# Redesigning a minibinder against a rhodanese-like protein

The target is a rhodanese-like domain-containing protein from Eubacteriales.

Target sequence: MTGYRQTLYATISFQELEQWMDQEVPMKIIDLRDASSYAASHFTGAINLPYEEMDDWLTDLPWGETLVFYCSRGSTSMMVCNRLSTAGYMVVNVAGGYTFYKGRYTERMND

Starting binder: DLDRLIPEYIHQQLDVSDDPRAAFENVRDAYLEQYGLSREDSRTDPEISRDVEILYLLFEDIRAERAQ

This is the structural model for those sequences.
């Protein structure tokens, strides 16, 4: 990959993601954490695709959509975004991880 | 709360270091510092240890990409 110092994906904050939600930006938000963490609390509208199951869900990811990834503390989403952007997906990494998110876009399963 | 751009820092460390192990250790320390975490946390907390392991995978992917 030429130009590897210029990543092929953007990194945003959760505050910026809130702005995208307010503006109804078309996107698919993906929570890479395990199912129990997702069930307890996750970003509004996020679907759960646990990193440990990536081999199972990778081929089902839609082309042509903006895919927004977050995890617990940012390491997993950086790695996933690096790999997926190299494969040609349109991906966005949310920095910092959900662990520290205290904003208004929260939900839990069965709420 | 602005996160350091870890992938850019990986490139910077690989640009200036002849020792990939030392380069990763600097990246690991920068990552941990962003969250107020210590090396002790990465040794004793399984979740932090896993985060550091995943960071290592990213480091090696970038390093391999640079070698091509």
């Amino acid at each position: 990959m030429t130009g590897y110092r210029q990543t092929l994906y953007a990194t945003i904050s959760f505050q910026e993601l809130e702005q995208w939600m307010d503006q109804e930006v078309p996107m698919k938000i993906i929570d890479l954490r395990d199912a129990s963490s997702y069930a307890a609390s996750h970003f509004t509208g996020a679907i759960n695709l646990p990193y440990e199951e990536m081999d199972d869900w990778l081929t089902d990811l839609p082309w042509g959509e903006t895919l927004v990834f977050y995890c617990s503390r940012g390491s997993t989403s950086m790695m996933v975004c690096n790999r997926l952007s190299t494969a040609g997906y349109m991906v966005v990494n949310v920095a910092g991880g959900y662990t520290f998110y205290k904003g208004r876009y929260t939900e839990r399963m069965n709420d | 709360d602005l996160d350091r751009l870890i992938p850019e820092y990986i490139h910077q460390q690989l640009d200036v270091s002849d020792d990939p192990r030392a380069a990763f250790e600097n990246v690991r320390d920068a990552y941990l510092e962003q969250y107020g975490l210590s090396r002790e946390d990465s040794r004793t907390d399984p979740e932090i240890s896993r985060d550091v392991e995943i960071l290592y995978l990213l480091f090696e992917d970038i390093r391999a990409e640079r070698a091509q």

The structures and binding effects described here are a prediction model's estimates, presumably sensible ones, and none was measured.

Round 1. S17N/E33A changed a loop serine and a helix 2 glutamate of the binder, neither in lasting contact with the target. The variant ranked higher and became the baseline. N17 and A33 also stayed clear of the target, so the contacts did not explain the gain. An effect on the binder's own fold is possible, since alanine suits helices.

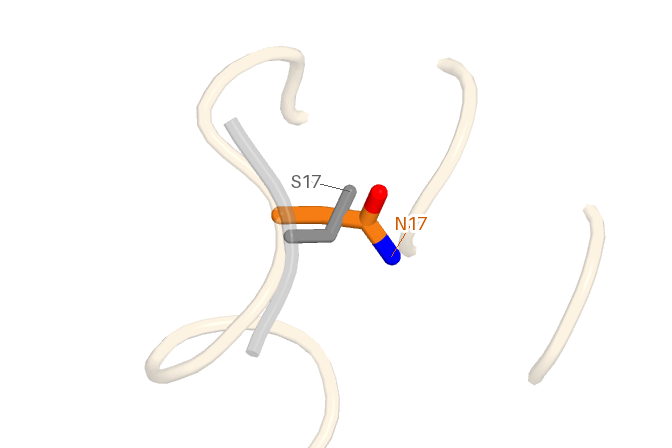
S17N, with no target residue near enough to draw; close-ups show old side chains in gray, new ones in orange and target residues in blue. Each close-up shows one of several predicted models, with close polar atoms joined by dashes; the text counts only contacts that most of the models share.

Round 2. D61W/E65I replaced two acids on binder helix 4: D61 formed a salt bridge with target R83, and E65 a hydrogen bond with target N82. The pair was predicted to be strongly deleterious and was dropped. W61 lay against target N82 and T86, I65 found no partner, and binder L58 lost touch with target M78. Hydrophobic bulk was probably a poor substitute for polar pairing at this edge of the site.

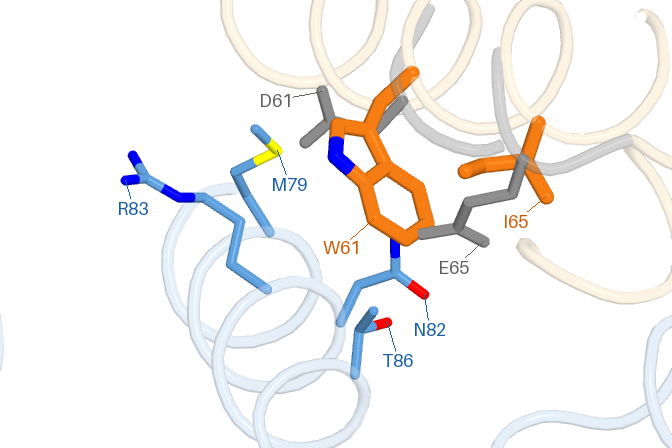
D61W/E65I with target M79, N82, R83 and T86.

Round 3. I54V/L57I altered the middle of helix 4, where I54 touched target Y51, S75, T76 and M79, and L57 only grazed Y51, M79 and R83. This design outperformed the baseline in silico and replaced it. V54 kept just T76 and M79, while I57 now rested against M79. The two side chains may have fitted around that methionine more comfortably, although their contributions could not be separated.

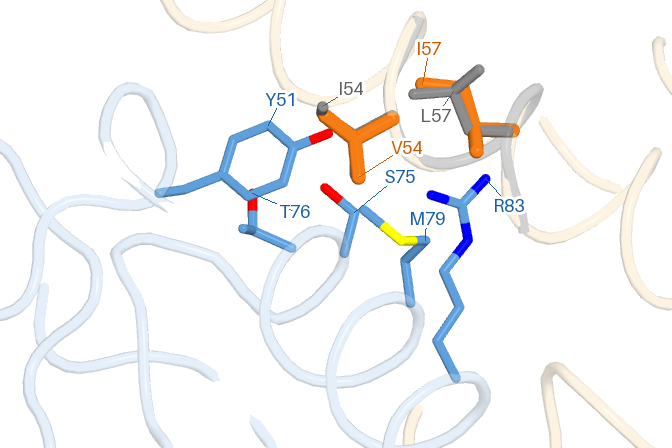
I54V/L57I with target Y51, S75, T76, M79 and R83.

Round 4. R50Q/D51N neutralized two charges on helix 4. Binder R50 paired with target E52, while binder D51 lay against target R73, formed a salt bridge with it and made a backbone hydrogen bond to target S75. The variant was predicted to bind much worse and was set aside. Q50 lost contact, N51 kept only the backbone bond, and the binder shifted on the target. Asparagine is nearly the shape of aspartate, which points to lost charge as the cause, though either salt bridge could have been the important one.

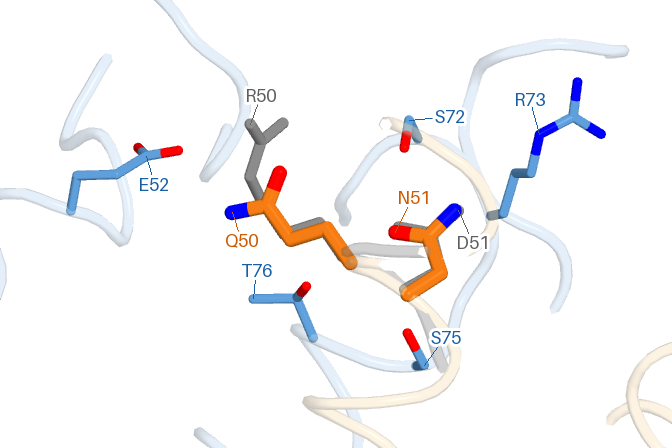
R50Q/D51N with target E52, S72, R73, S75 and T76.

Round 5. L58V/D61K shortened the leucine that sat against target M78, M79 and N82, and reversed the charge facing target R83. It ranked far lower, and the baseline stood. The model could not place the binder reliably, so there were no new contacts to interpret. Valine may have been too short to reach the methionines, and lysine would be expected to repel R83.

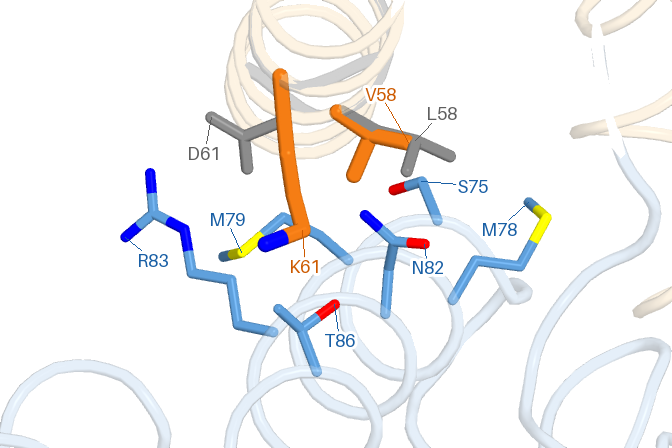
L58V/D61K laid onto the baseline's pose, with target S75, M78, M79, N82, R83 and T86.

Round 6. R4Y/E8V changed binder helix 1, where R4 touched target T11 and formed a salt bridge with target E16, and E8 brushed target Y4. The changes were predicted to be neutral and were not kept. The new tyrosine had no consistent partner, while V8 met target Y4 and binder P7 reached target M78. Either the salt bridge was worth little or the new nonpolar contacts made up for it.

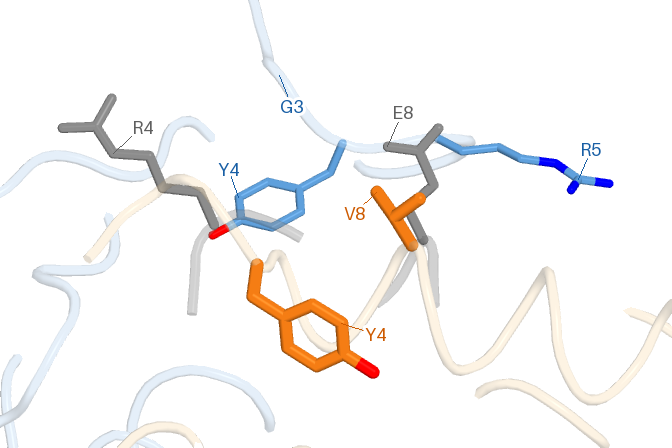
R4Y/E8V, with the old binder laid onto the new pose, beside target G3, Y4 and R5.

Round 7. Y35L/D51Q changed two binder residues that met target R73. Y35, on helix 2, hydrogen-bonded to its backbone and lay against R73, G96 and F100, while D51 supplied a countercharge and the backbone bond to target S75. The variant underperformed badly in silico and was discarded. No trustworthy binding mode emerged. Taking away both a flat ring and an acid probably left the arginine poorly held, and as in round 4, an amide at position 51 accompanied a large drop.

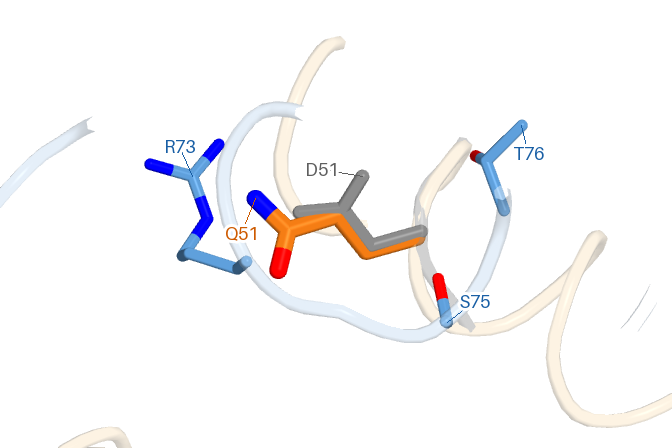
D51Q laid onto the baseline's pose, with target R73, S75 and T76.

Round 8. P7I/V54L replaced the helix 1 proline touching target T7 and enlarged the valine touching target T76 and M79. The design ranked lower and was not carried forward. I7 added target Y9, while L54 reached target Y51 and S75, kept T76 and lost M79. Broader contact was therefore no help here. Position 54 may prefer a compact, β-branched side chain that stays on M79, but the lost proline could equally have been responsible.

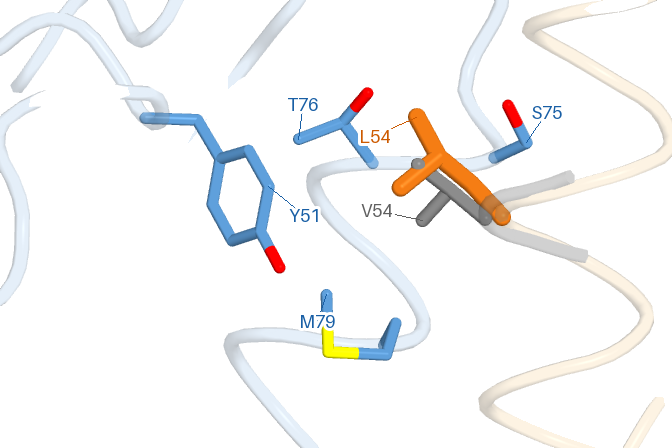
V54L with target Y51, S75, T76 and M79.

Round 9. E47Y/I57Q removed two different interactions from helix 4: the salt bridge from E47 to target R73, and the nonpolar contact of I57 with target M79. Predicted binding was much worse, so the baseline stayed. Y47 only skimmed target D34 and R73, and Q57 hydrogen-bonded to target Y51 instead of covering M79. That new bond apparently could not repay the loss of a charge pair and a hydrophobic contact together.

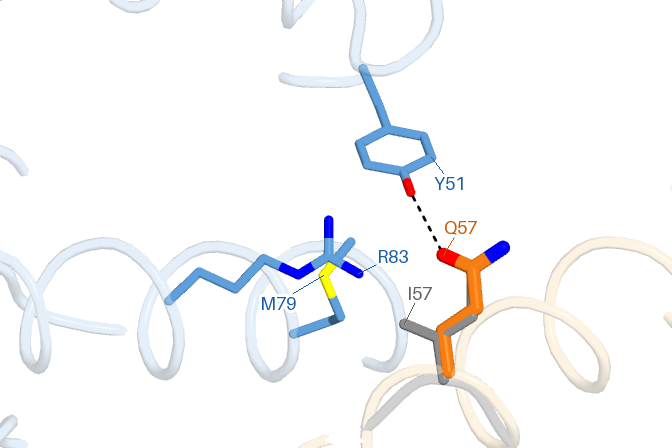
I57Q with target Y51, M79 and R83.

Round 10. D15S/I48P changed a helix 1 aspartate with no stable partner in the baseline and a helix 4 isoleucine that leaned on target R73. The combination was predicted to be highly deleterious and was rejected. S15 grazed target G3, P48 hardly reached R73, and binder Y35 lost its side-chain packing against R73 and G96. Proline offers less surface and can distort a helix, so it plausibly loosened the whole arrangement around the arginine.

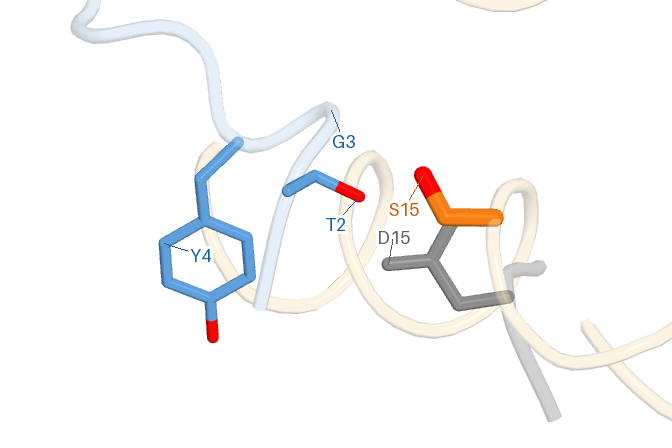
D15S with target T2, G3 and Y4.

Round 11. I48M/R66Y gave that same R73 contact a more flexible side chain and replaced an arginine near the binder's C terminus that had no persistent contact. The variant ranked far below the baseline and went no further. M48 still lay against target R73, and Y66 just brushed target T2. The contacts did not account for so large a drop, although isoleucine's stiffer shape may have mattered.

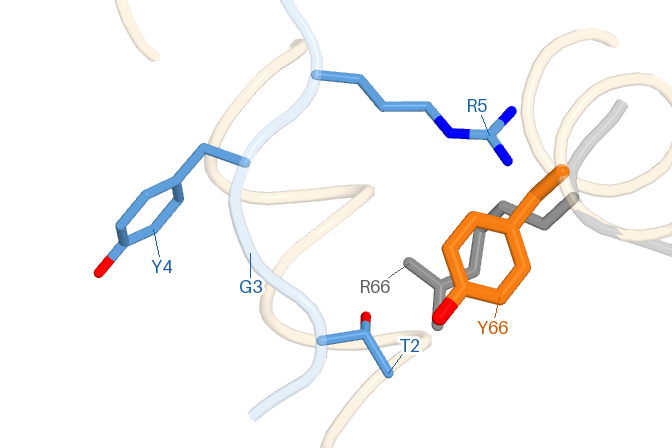
R66Y with target T2, G3, Y4 and R5.

Round 12. I48V/E65D shortened two helix 4 residues by a carbon each, the first touching target R73 and the second hydrogen-bonded to target N82. This design was predicted to bind worse and was not kept. V48 made only glancing contact with R73, D65 no longer reached N82, and binder E47 lost its salt bridge to R73. With the chemistry preserved at both positions, insufficient reach was the likely problem.

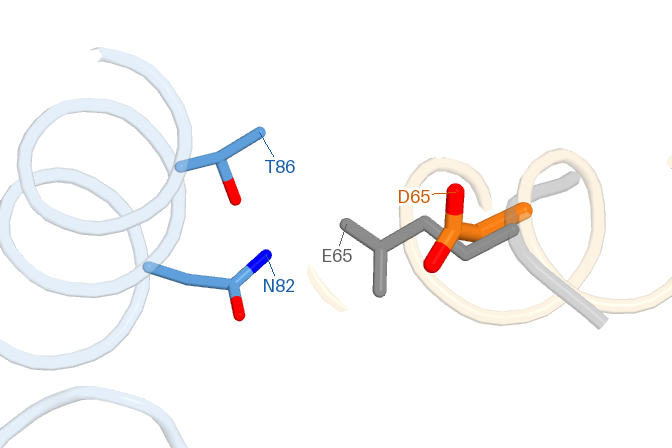
E65D with target N82 and T86.

Round 13. R4P/Y35H replaced the arginine that engaged target T11 and E16, and the tyrosine that met target R73, G96 and F100. The variant ranked about level with the baseline, which was retained. P4 made no lasting contact, and binder D3 let go of target A95 and G96. H35 lost F100 but still touched R73 and G96 and bonded to the R73 backbone. Together with round 6, this suggested that R4 was dispensable, and a smaller aromatic ring seemed adequate at position 35.

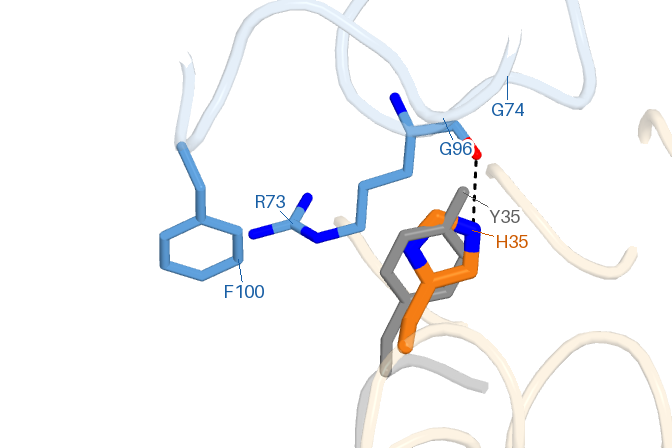
Y35H with target R73, G74, G96 and F100.

Round 14. Y31Q/E47Q put glutamine at two more binder positions around target R73. Y31, on helix 2, hydrogen-bonded to the R73 backbone and touched target S75 and M78, while E47 paired with the arginine's charge. The design fell far short of the baseline in silico and was dropped. Q31 bonded to S75 instead, Q47 scarcely reached R73, and binder Y35 came away from target G96 and F100. Glutamine probably lacked the reach and flat surface with which Y31 seated helix 2, though the lost charge may have contributed.

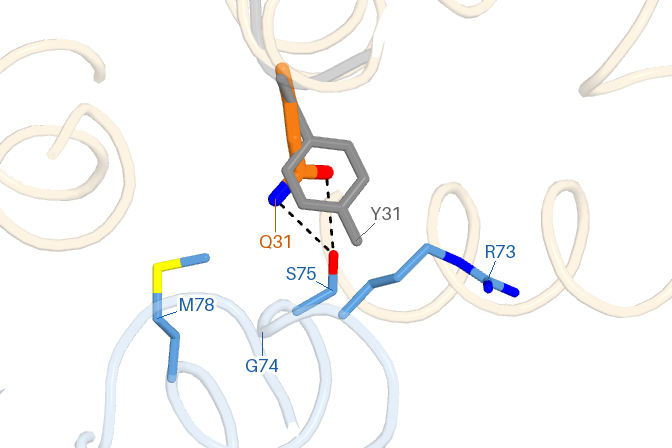
Y31Q with target R73, G74, S75 and M78.

Round 15. Y31K/L58E introduced charges at two binder positions bordering target M78. Y31 also engaged target R73 and S75, and L58 touched target M79 and N82. The changes were predicted to be severely deleterious, leaving the baseline in place. The model did not settle on a credible complex. Burying charges against methionines is costly, and a lysine near R73 may have added repulsion.

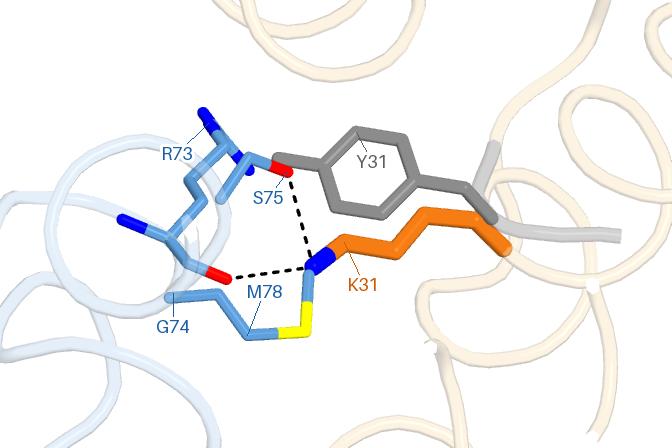
Y31K with target R73, G74, S75 and M78.

Round 16. Y35F/L58Y removed the hydroxyl that bonded to the backbone of target R73 and put an aromatic ring in place of the leucine on target M78, M79 and N82. The variant was predicted to bind better and became the baseline. F35 kept R73, G96 and F100 without the hydrogen bond, while Y58 kept the leucine's partners and added a hydrogen bond to target Y9. Binder D15 also paired with target R5, and E47 lost its salt bridge to R73. Aromatic rings sit well against methionine, making Y58 a plausible source of the gain, but neither change was tried alone.

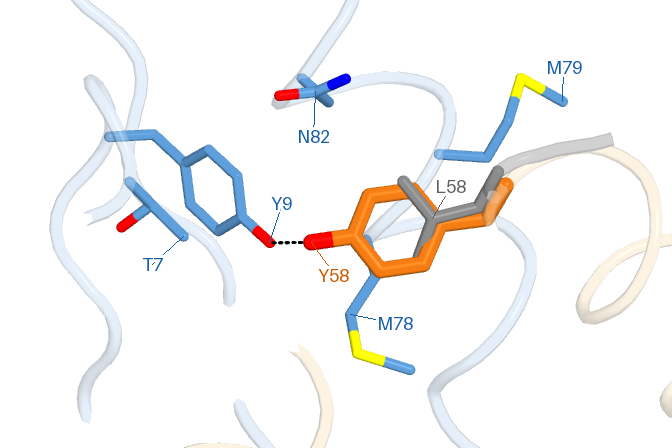
L58Y with target T7, Y9, M78, M79 and N82.

The round 16 design, carrying S17N/E33A/Y35F/I54V/L57I/L58Y, was the best of the run. It ranked far above the starting binder, and its interface was modelled with confidence.

Final binder: DLDRLIPEYIHQQLDVNDDPRAAFENVRDAYLAQFGLSREDSRTDPEISRDVEVLYIYFEDIRAERAQ

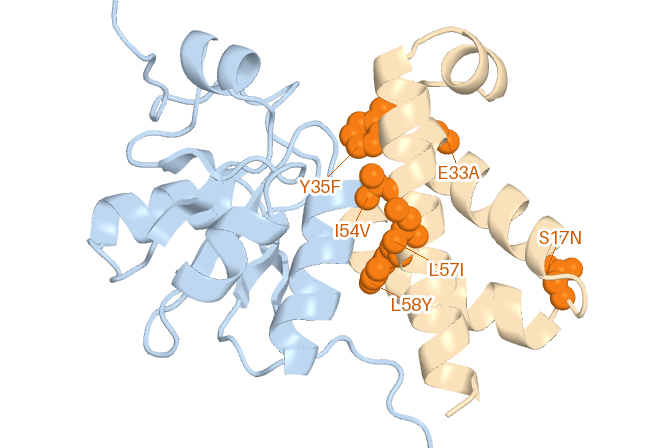
The whole final complex, with the target in pale blue, the binder in pale orange and side chains that differ from the start as orange spheres.

The predictions favor a binder that surrounds target R73, with aspartate at 51, isoleucine at 48, tyrosine at 31 and an aromatic ring at 35, whose hydroxyl appears optional. Binder E47 is a less certain requirement: both variants that replaced it ranked far lower, yet the final design did without its salt bridge. Over target M78 and M79, the predictions favor nonpolar surface of the right shape, with valine at 54, isoleucine at 57 and, at 58, a tyrosine that can also reach target Y9. At the polar edge, they favor keeping D61 opposite target R83 and the longer acid E65 opposite target N82. Binder position 4 appears tolerant.

The changes to avoid, by these predictions, are neutralizing D51, replacing I48 or the ring of Y31, putting polar or charged side chains at 57 or 58 in place of nonpolar surface, and shortening residues 58 or 65. Because every change came paired with another, each of these preferences remains an inference.